# An antibody Fv against Colwellia peptide chain release factor 2

The target was peptide chain release factor 2, a translation termination protein, from an unclassified Colwellia. Its sequence, possibly a single domain, was: MDDSDLDISICKGEYSHIGSVETGVKITHRATGITVSSLKKKSQYTNKVIAMELLEIELSKRLENNV

The site was mostly helical, mixing hydrophobic and charged side chains, with contributions from nearby strands and loops.

The starting Fv was: VH: QVQLVQSGAEVKKPGSSVKVSCKASGGDDDDFVIGWVRQAPGQGLEWVGSVSSYFDYANYARKFQGRVTITADKSSNIAYMELTSLRFEDTAVYYCARLERPFDPEPMKLGPYYMDVWGQGTTVTVSS VL: QSALTQPPSASGSPGQSVTISCTGTYNDVFDRNEVSWYQQHAGKVPKLMIFENSKRPSGVPDRFSGSKSGNTASLTVSGLQAEDEADYYCSSSRGLNYRVVFGGGTKLTVL

Here is the predicted structure of the unmutated complex.
Amino acid sequence: MDDSDLDISICKGEYSHIGSVETGVKITHRATGITVSSLKKKSQYTNKVIAMELLEIELSKRLENNV
Amino acid sequence: QVQLVQSGAEVKKPGSSVKVSCKASGGDDDDFVIGWVRQAPGQGLEWVGSVSSYFDYANYARKFQGRVTITADKSSNIAYMELTSLRFEDTAVYYCARLERPFDPEPMKLGPYYMDVWGQGTTVTVSS
Amino acid sequence: QSALTQPPSASGSPGQSVTISCTGTYNDVFDRNEVSWYQQHAGKVPKLMIFENSKRPSGVPDRFSGSKSGNTASLTVSGLQAEDEADYYCSSSRGLNYRVVFGGGTKLTVL
Repeated sequence: MDDSDLDISICKGEYSHIGSVETGVKITHRATGITVSSLKKKSQYTNKVIAMELLEIELSKRLENNV
Repeated sequence: QVQLVQSGAEVKKPGSSVKVSCKASGGDDDDFVIGWVRQAPGQGLEWVGSVSSYFDYANYARKFQGRVTITADKSSNIAYMELTSLRFEDTAVYYCARLERPFDPEPMKLGPYYMDVWGQGTTVTVSS
Repeated sequence: QSALTQPPSASGSPGQSVTISCTGTYNDVFDRNEVSWYQQHAGKVPKLMIFENSKRPSGVPDRFSGSKSGNTASLTVSGLQAEDEADYYCSSSRGLNYRVVFGGGTKLTVL
């Protein structure tokens, strides 16, 4: 799973402050419409990692349900 | 750096249960992913299951479904593997290992897991 | 069960090169996943030698190299030394739910 399958948005996270870089990350998997977010980590970079992992977990649940 | 220290050797009877602990120390992150891998005498490595402390989410090899529970205590940085209804065939060394994965932010790609740090192993012997 | 097939043994003389193969059984399980390799000396814990098919962790000599083509990954040990005698395991992760698979292992003997 890579960038071409995903819509990625930056949003307000728990460490976002007025006038600073937003740290929250929201990812939508285009083919399934599954949307996940990660808001709790201090950096946008770490929230991207967490959001990607959450998306993988949600996709794996779909595969298990379809078997 | 990160170190994984496991609980001591266990001798168990058939039909009983064992719970092995794995304490992570020396890392900066309070979140971890731990996999459990066993090795019977003279045999290869066999994945048992894994747990994420952040998501409180575990997966198990099909062979162990229904007999294994893998948990994480984020506050203490300890992962646990409990195996029930023990059989002679469960005699093995049980390793915990930290699962890591590479991340490229541009283009965004999250790579597969690999086990970069291993615990010392816990010998579980099932005998009557 | 192992979805990754390795030869049970391999051998070479000091200074030679030896290649250990790791073959997957299904394209969607193996071909989309990257492979890692582990070395295990007798009585010792496994050690990561290769990740992402070909990358070496710090401290692993560059005479250990990895590659992957289609359903087959390879570990090559060049300039073979006595301390390379060990068991070698390939491993793959689907990257979809923390699941891990190991090959059956290859015992490398240095003659």

Binder residues carry the prefix HC (heavy chain) or LC (light chain) and are numbered sequentially along each chain; unprefixed residues are the target's. Initially, CDR-H1 aspartates paired with K41, CDR-H2 aromatics covered I50, L54 and I57, and CDR-H3 reached from E56 across to D3 and I8. All structures and binding changes were computed predictions, not measurements.

## HC F103Y

HC F103Y weakened predicted binding and was dropped. This CDR-H3 phenylalanine had rested against Y45, K48 and V49; tyrosine lost K48, and HC M108 and HC L110 also shed contacts. The added hydroxyl may have been hard to accommodate on this largely nonpolar surface.

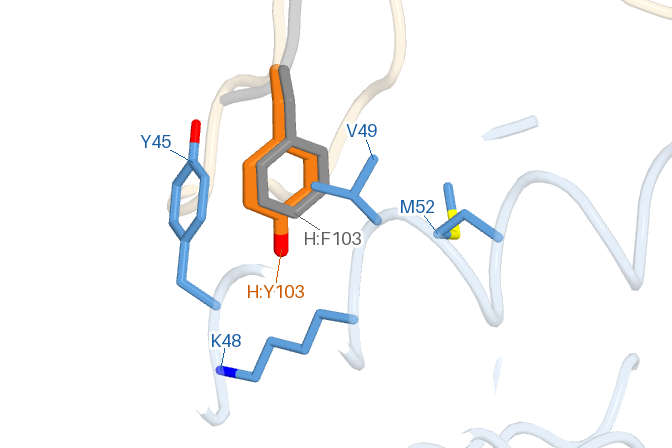
HC F103Y, with the old side chain gray, the new one orange, and target Y45, K48, V49 and M52 blue. In every panel, a dashed line is a polar contact in that particular model; only those that persist from model to model count as bonds in the text.

## HC P107R

The calculation favored HC P107R, which entered the working design. In CDR-H3, proline's packing against D3 gave way to a hydrogen bond between the backbones. Proline lacks an amide hydrogen and restricts loop shape, so its removal may have mattered more than arginine's charge.

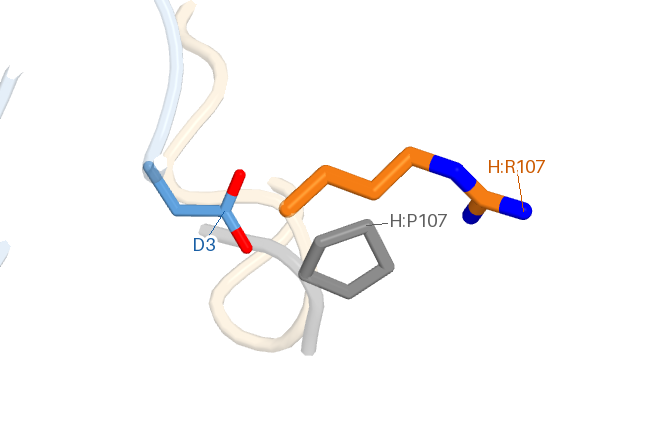
HC P107R beside target D3.

## HC F103Y and LC L96N

Together, HC F103Y and LC L96N underperformed badly in silico. The phenylalanine had covered Y45, K48, V49 and M52, and the CDR-L3 leucine E56 and S60. The variant could not be placed reliably, leaving its contacts unknown.

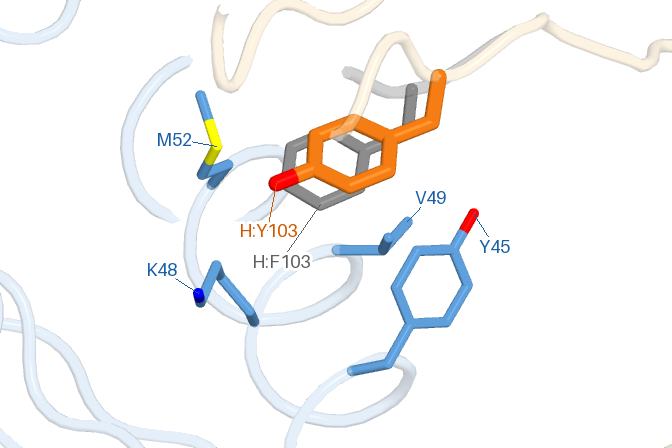
HC F103Y with target Y45, K48, V49 and M52.

## HC F103V, HC M108D and LC R32H

Predicted binding was much weaker with HC F103V, HC M108D and LC R32H. Valine lost K48 and M52. Aspartate formed a salt bridge with K48 but gave up M52 and put a charge beside hydrophobic I8, probably a poor trade. LC position 32 had no stable contact before or after.

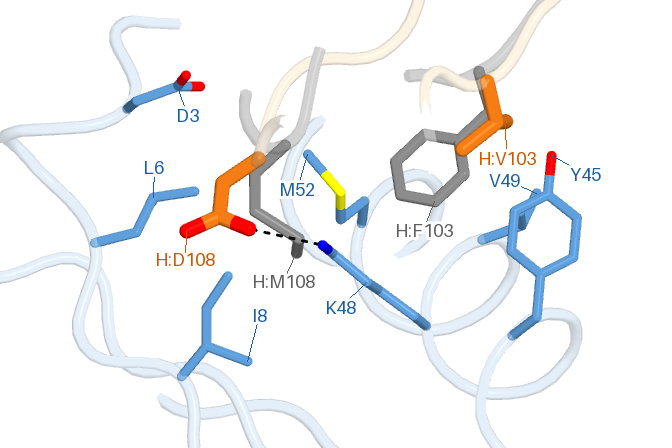
HC M108D and HC F103V among target D3, I8, Y45, K48, V49 and M52.

## HC P105E, HC M108F and HC K109R

The CDR-H3 mutations HC P105E, HC M108F and HC K109R outperformed the working design in silico and were kept. Glutamate retained Y45 and added a salt bridge to K48. Phenylalanine preserved methionine's contacts and also reached L6 and I27, suggesting better filling of a hydrophobic patch. Arginine only grazed M1. Their contributions were not separated.

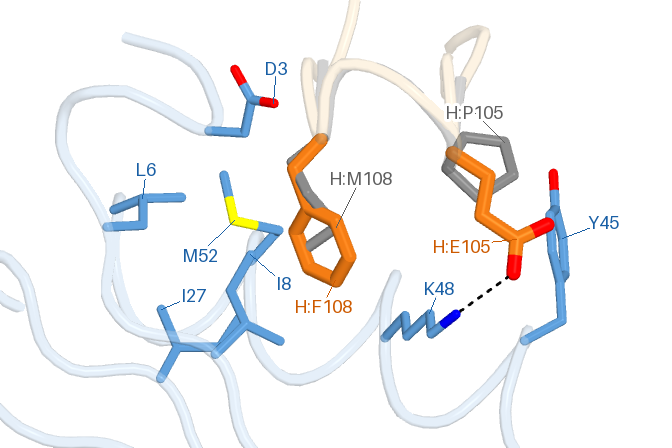
HC M108F and HC P105E among target L6, I8, I27, Y45, K48 and M52.

## HC L110Y

HC L110Y was strongly disfavored by the calculation. Leucine in CDR-H3 had lain against M52 and E53; tyrosine exchanged M52 for V49, while HC F103 and HC E105 both lost K48. The larger ring probably displaced the loop.

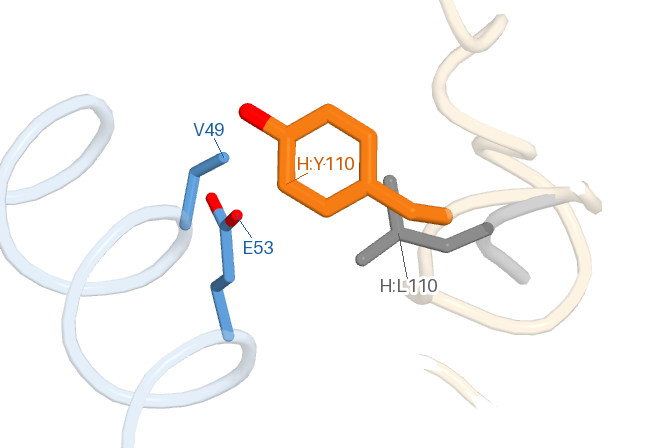
HC L110Y near target V49 and E53, with the old binder overlaid on the new pose.

## HC F55L and HC F103I

HC F55L with HC F103I was expected to hurt binding greatly. The CDR-H2 phenylalanine had spanned I50, E53, L54 and I57, whereas leucine reached only L54. Isoleucine lost K48, and the HC R107 backbone bond to D3 disappeared. Branched side chains apparently covered the helix less well than flat rings.

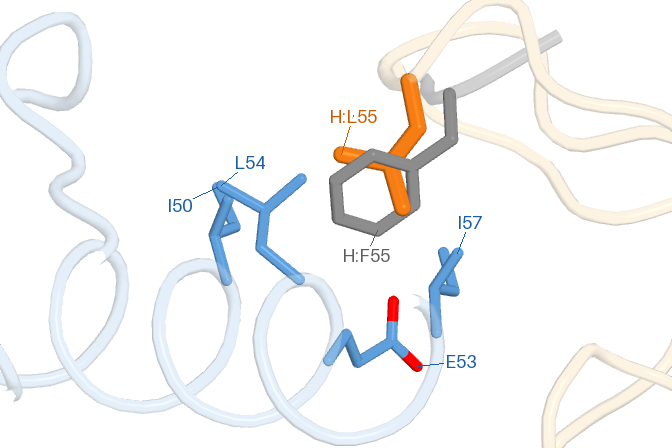
HC F55L against target I50, E53, L54 and I57.

## HC Y54R, HC F55S and HC E105Y

Combining HC Y54R, HC F55S and HC E105Y made predicted binding far weaker. No dependable pose emerged, but removing the aromatic cover over I50 and the charge paired with K48 plausibly contributed.

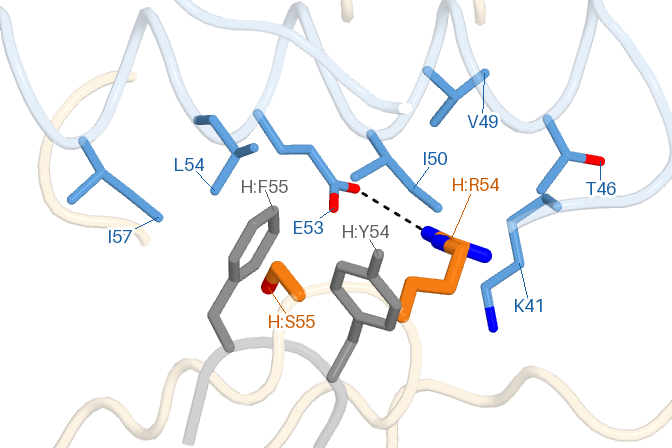
HC Y54R and HC F55S near target K41, I50, E53, L54 and I57.

## HC F103Y and HC Y113I

The calculation heavily disfavored HC F103Y with HC Y113I. These mutations altered the ring on Y45, K48 and V49 and removed a CDR-H3 hydroxyl bonded to E53. The resulting pose was too uncertain to explain the loss.

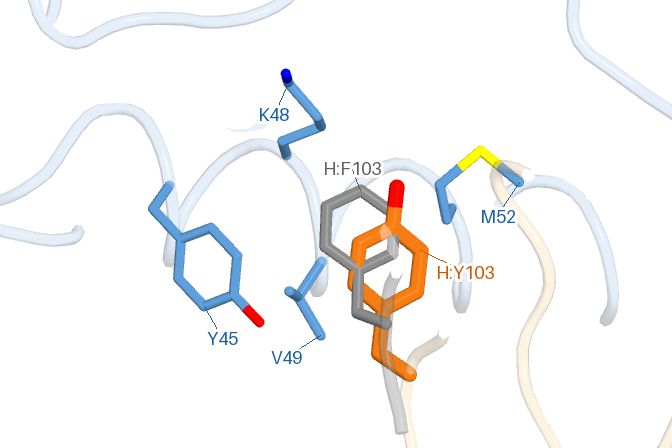
HC F103Y beside target Y45, K48, V49 and M52.

## LC N33K and LC N97A

LC N33K and LC N97A strengthened predicted binding and were carried forward. In CDR-L3, asparagine had only brushed S60; alanine settled against E56 and I57, with a backbone hydrogen bond to S60. A smaller side chain may have let the loop approach. LC position 33 in CDR-L1 made no lasting contact either way, but nearby LC F30 gained a backbone bond to M1, so an indirect contribution remained possible.

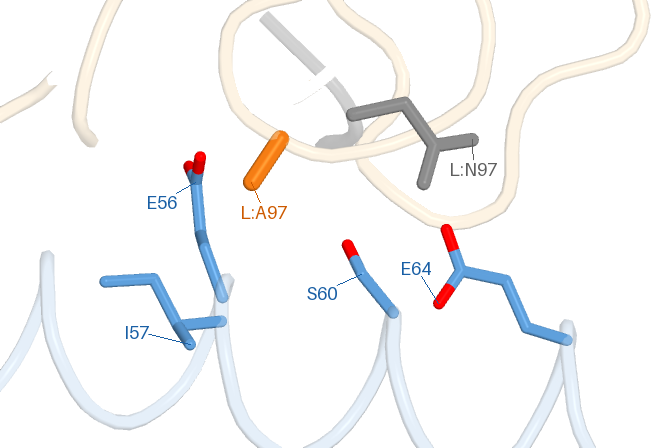
LC N97A with target E56, I57, S60 and E64.

## HC F55I and HC Y57F

The CDR-H2 pair HC F55I and HC Y57F underperformed in silico. Isoleucine lost I50, while the new phenylalanine kept I57 but lost K61. Reduced coverage of the helix seemingly outweighed a new salt bridge between HC D30 and K41.

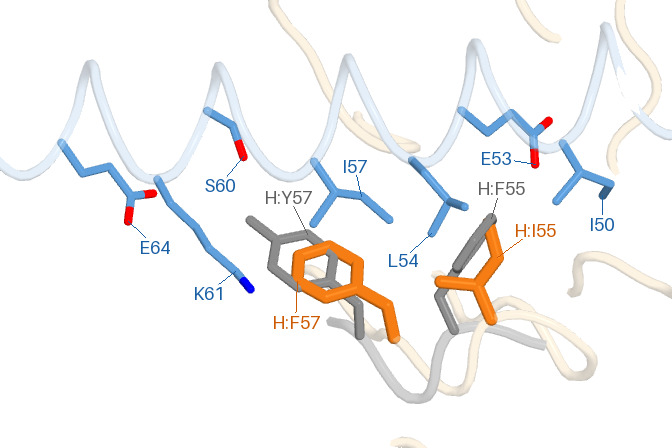
HC F55I and HC Y57F along target I50, E53, L54, I57 and K61.

## LC V29N and LC R32K

LC V29N and LC R32K left predicted binding essentially unchanged and were not adopted. CDR-L1 lost valine's faint contacts with M1 and L63 and arginine's salt bridge to E56. New contacts from LC A97 and LC Y98 to E56 may have compensated.

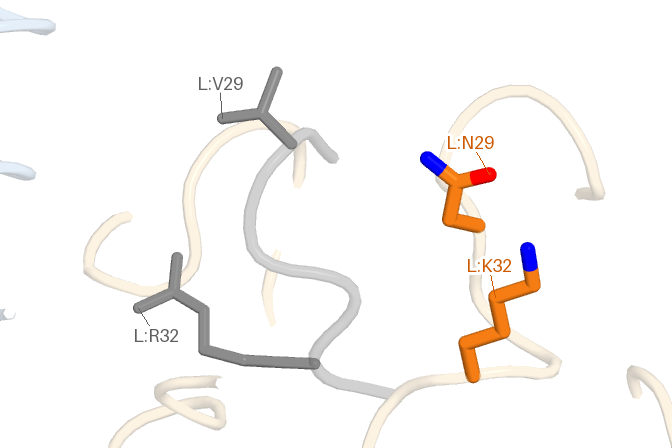
LC V29N and LC R32K, with the old binder overlaid on the new pose and no target residue close enough to draw.

## HC Y113L

HC Y113L was expected to help and joined the working design. Tyrosine's hydrogen bond to E53 vanished, and leucine made no persistent contact, so local interactions did not explain the gain. The effect may have been indirect: LC F30 shifted onto L63, and LC L96 onto E56 and L59.

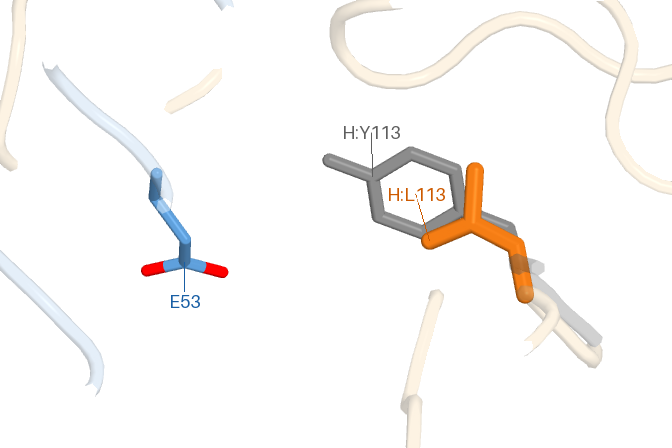
HC Y113L near target E53.

## HC Y54K, HC F55W and HC E106Y

Predicted binding fell with HC Y54K, HC F55W and HC E106Y. Lysine traded packing on K41 and I50 for a salt bridge with E53, and HC D31 lost its pairing with K41, possibly through repulsion between the lysines. Tryptophan kept phenylalanine's partners, and HC position 106 still only skimmed D3.

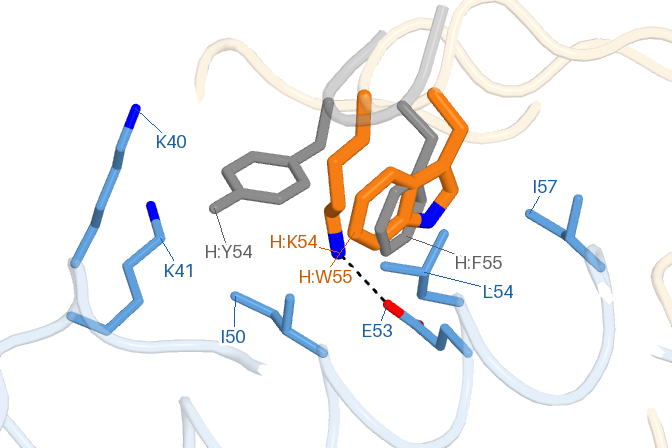
HC F55W and HC Y54K near target K41, I50, E53, L54 and I57.

## HC F55W

On its own, HC F55W was disfavored by the calculation. The indole donated a hydrogen bond to the I50 backbone and covered I50, L54 and I57, but lost E53. Since tryptophan had kept E53 in the previous design, its bulk or shape seemed a likelier problem than that particular contact.

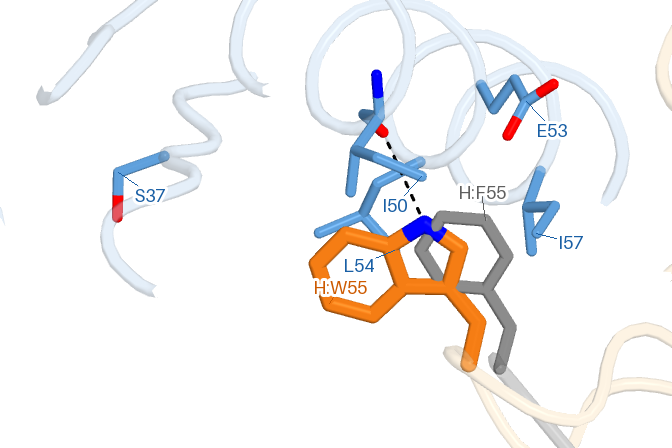
HC F55W with target S37, I50, E53, L54 and I57.

## LC Y98T

LC Y98T underperformed the working design in silico. The CDR-L3 tyrosine had hydrogen-bonded to E53 and leaned on E53 and I57. Threonine, presumably too short, held neither, and LC A97 lost its backbone bond to E56.

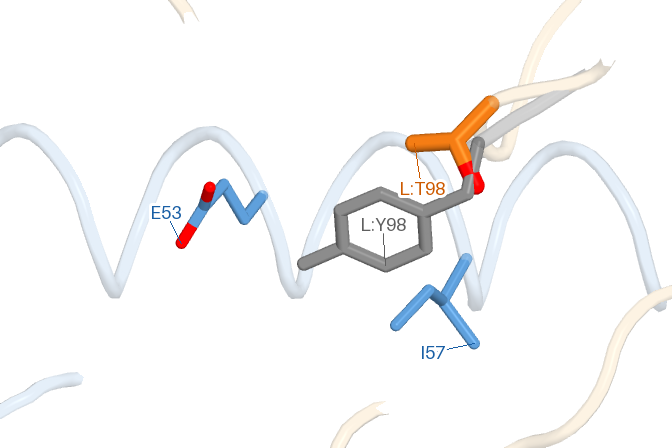
LC Y98T beside target E53 and I57.

## The resulting design and the target's preferences

The best design carried HC P105E, HC P107R, HC M108F, HC K109R, HC Y113L, LC N33K and LC N97A. Its interface was confidently modelled, and its predicted binding was much stronger than at the start.

Its sequence was: VH: QVQLVQSGAEVKKPGSSVKVSCKASGGDDDDFVIGWVRQAPGQGLEWVGSVSSYFDYANYARKFQGRVTITADKSSNIAYMELTSLRFEDTAVYYCARLERPFDEERFRLGPLYMDVWGQGTTVTVSS VL: QSALTQPPSASGSPGQSVTISCTGTYNDVFDRKEVSWYQQHAGKVPKLMIFENSKRPSGVPDRFSGSKSGNTASLTVSGLQAEDEADYYCSSSRGLAYRVVFGGGTKLTVL

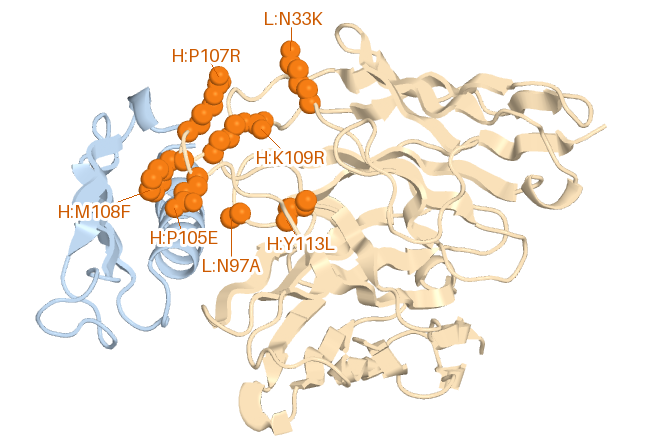
The final complex, with the target pale blue, the binder pale orange and the mutated side chains as orange spheres.

The predictions favored well-fitted hydrophobic cover along the helix: phenylalanine at HC 55 and HC 103, leucine at HC 110, and tyrosine at LC 98. Combined mutations gave less direct support to tyrosines at HC 54 and HC 57, phenylalanine at HC 108 against I8, I27 and M52, and a small residue at LC 97. Around this core, the preferred design paired HC D31 with K41, HC E105 with K48, HC R101 with E56 and LC R99 with E64, while a non-proline backbone at HC 107 bonded to D3.

The predictions argued against tyrosine at HC 103 or HC 110, tryptophan at HC 55 and threonine at LC 98. Designs that shrank HC F55 or HC F103, or put a charge at HC 108, were also disfavored. Added polar bonds did not rescue designs that lost packing, and at HC 113 the calculation preferred leucine to a hydrogen-bonding tyrosine.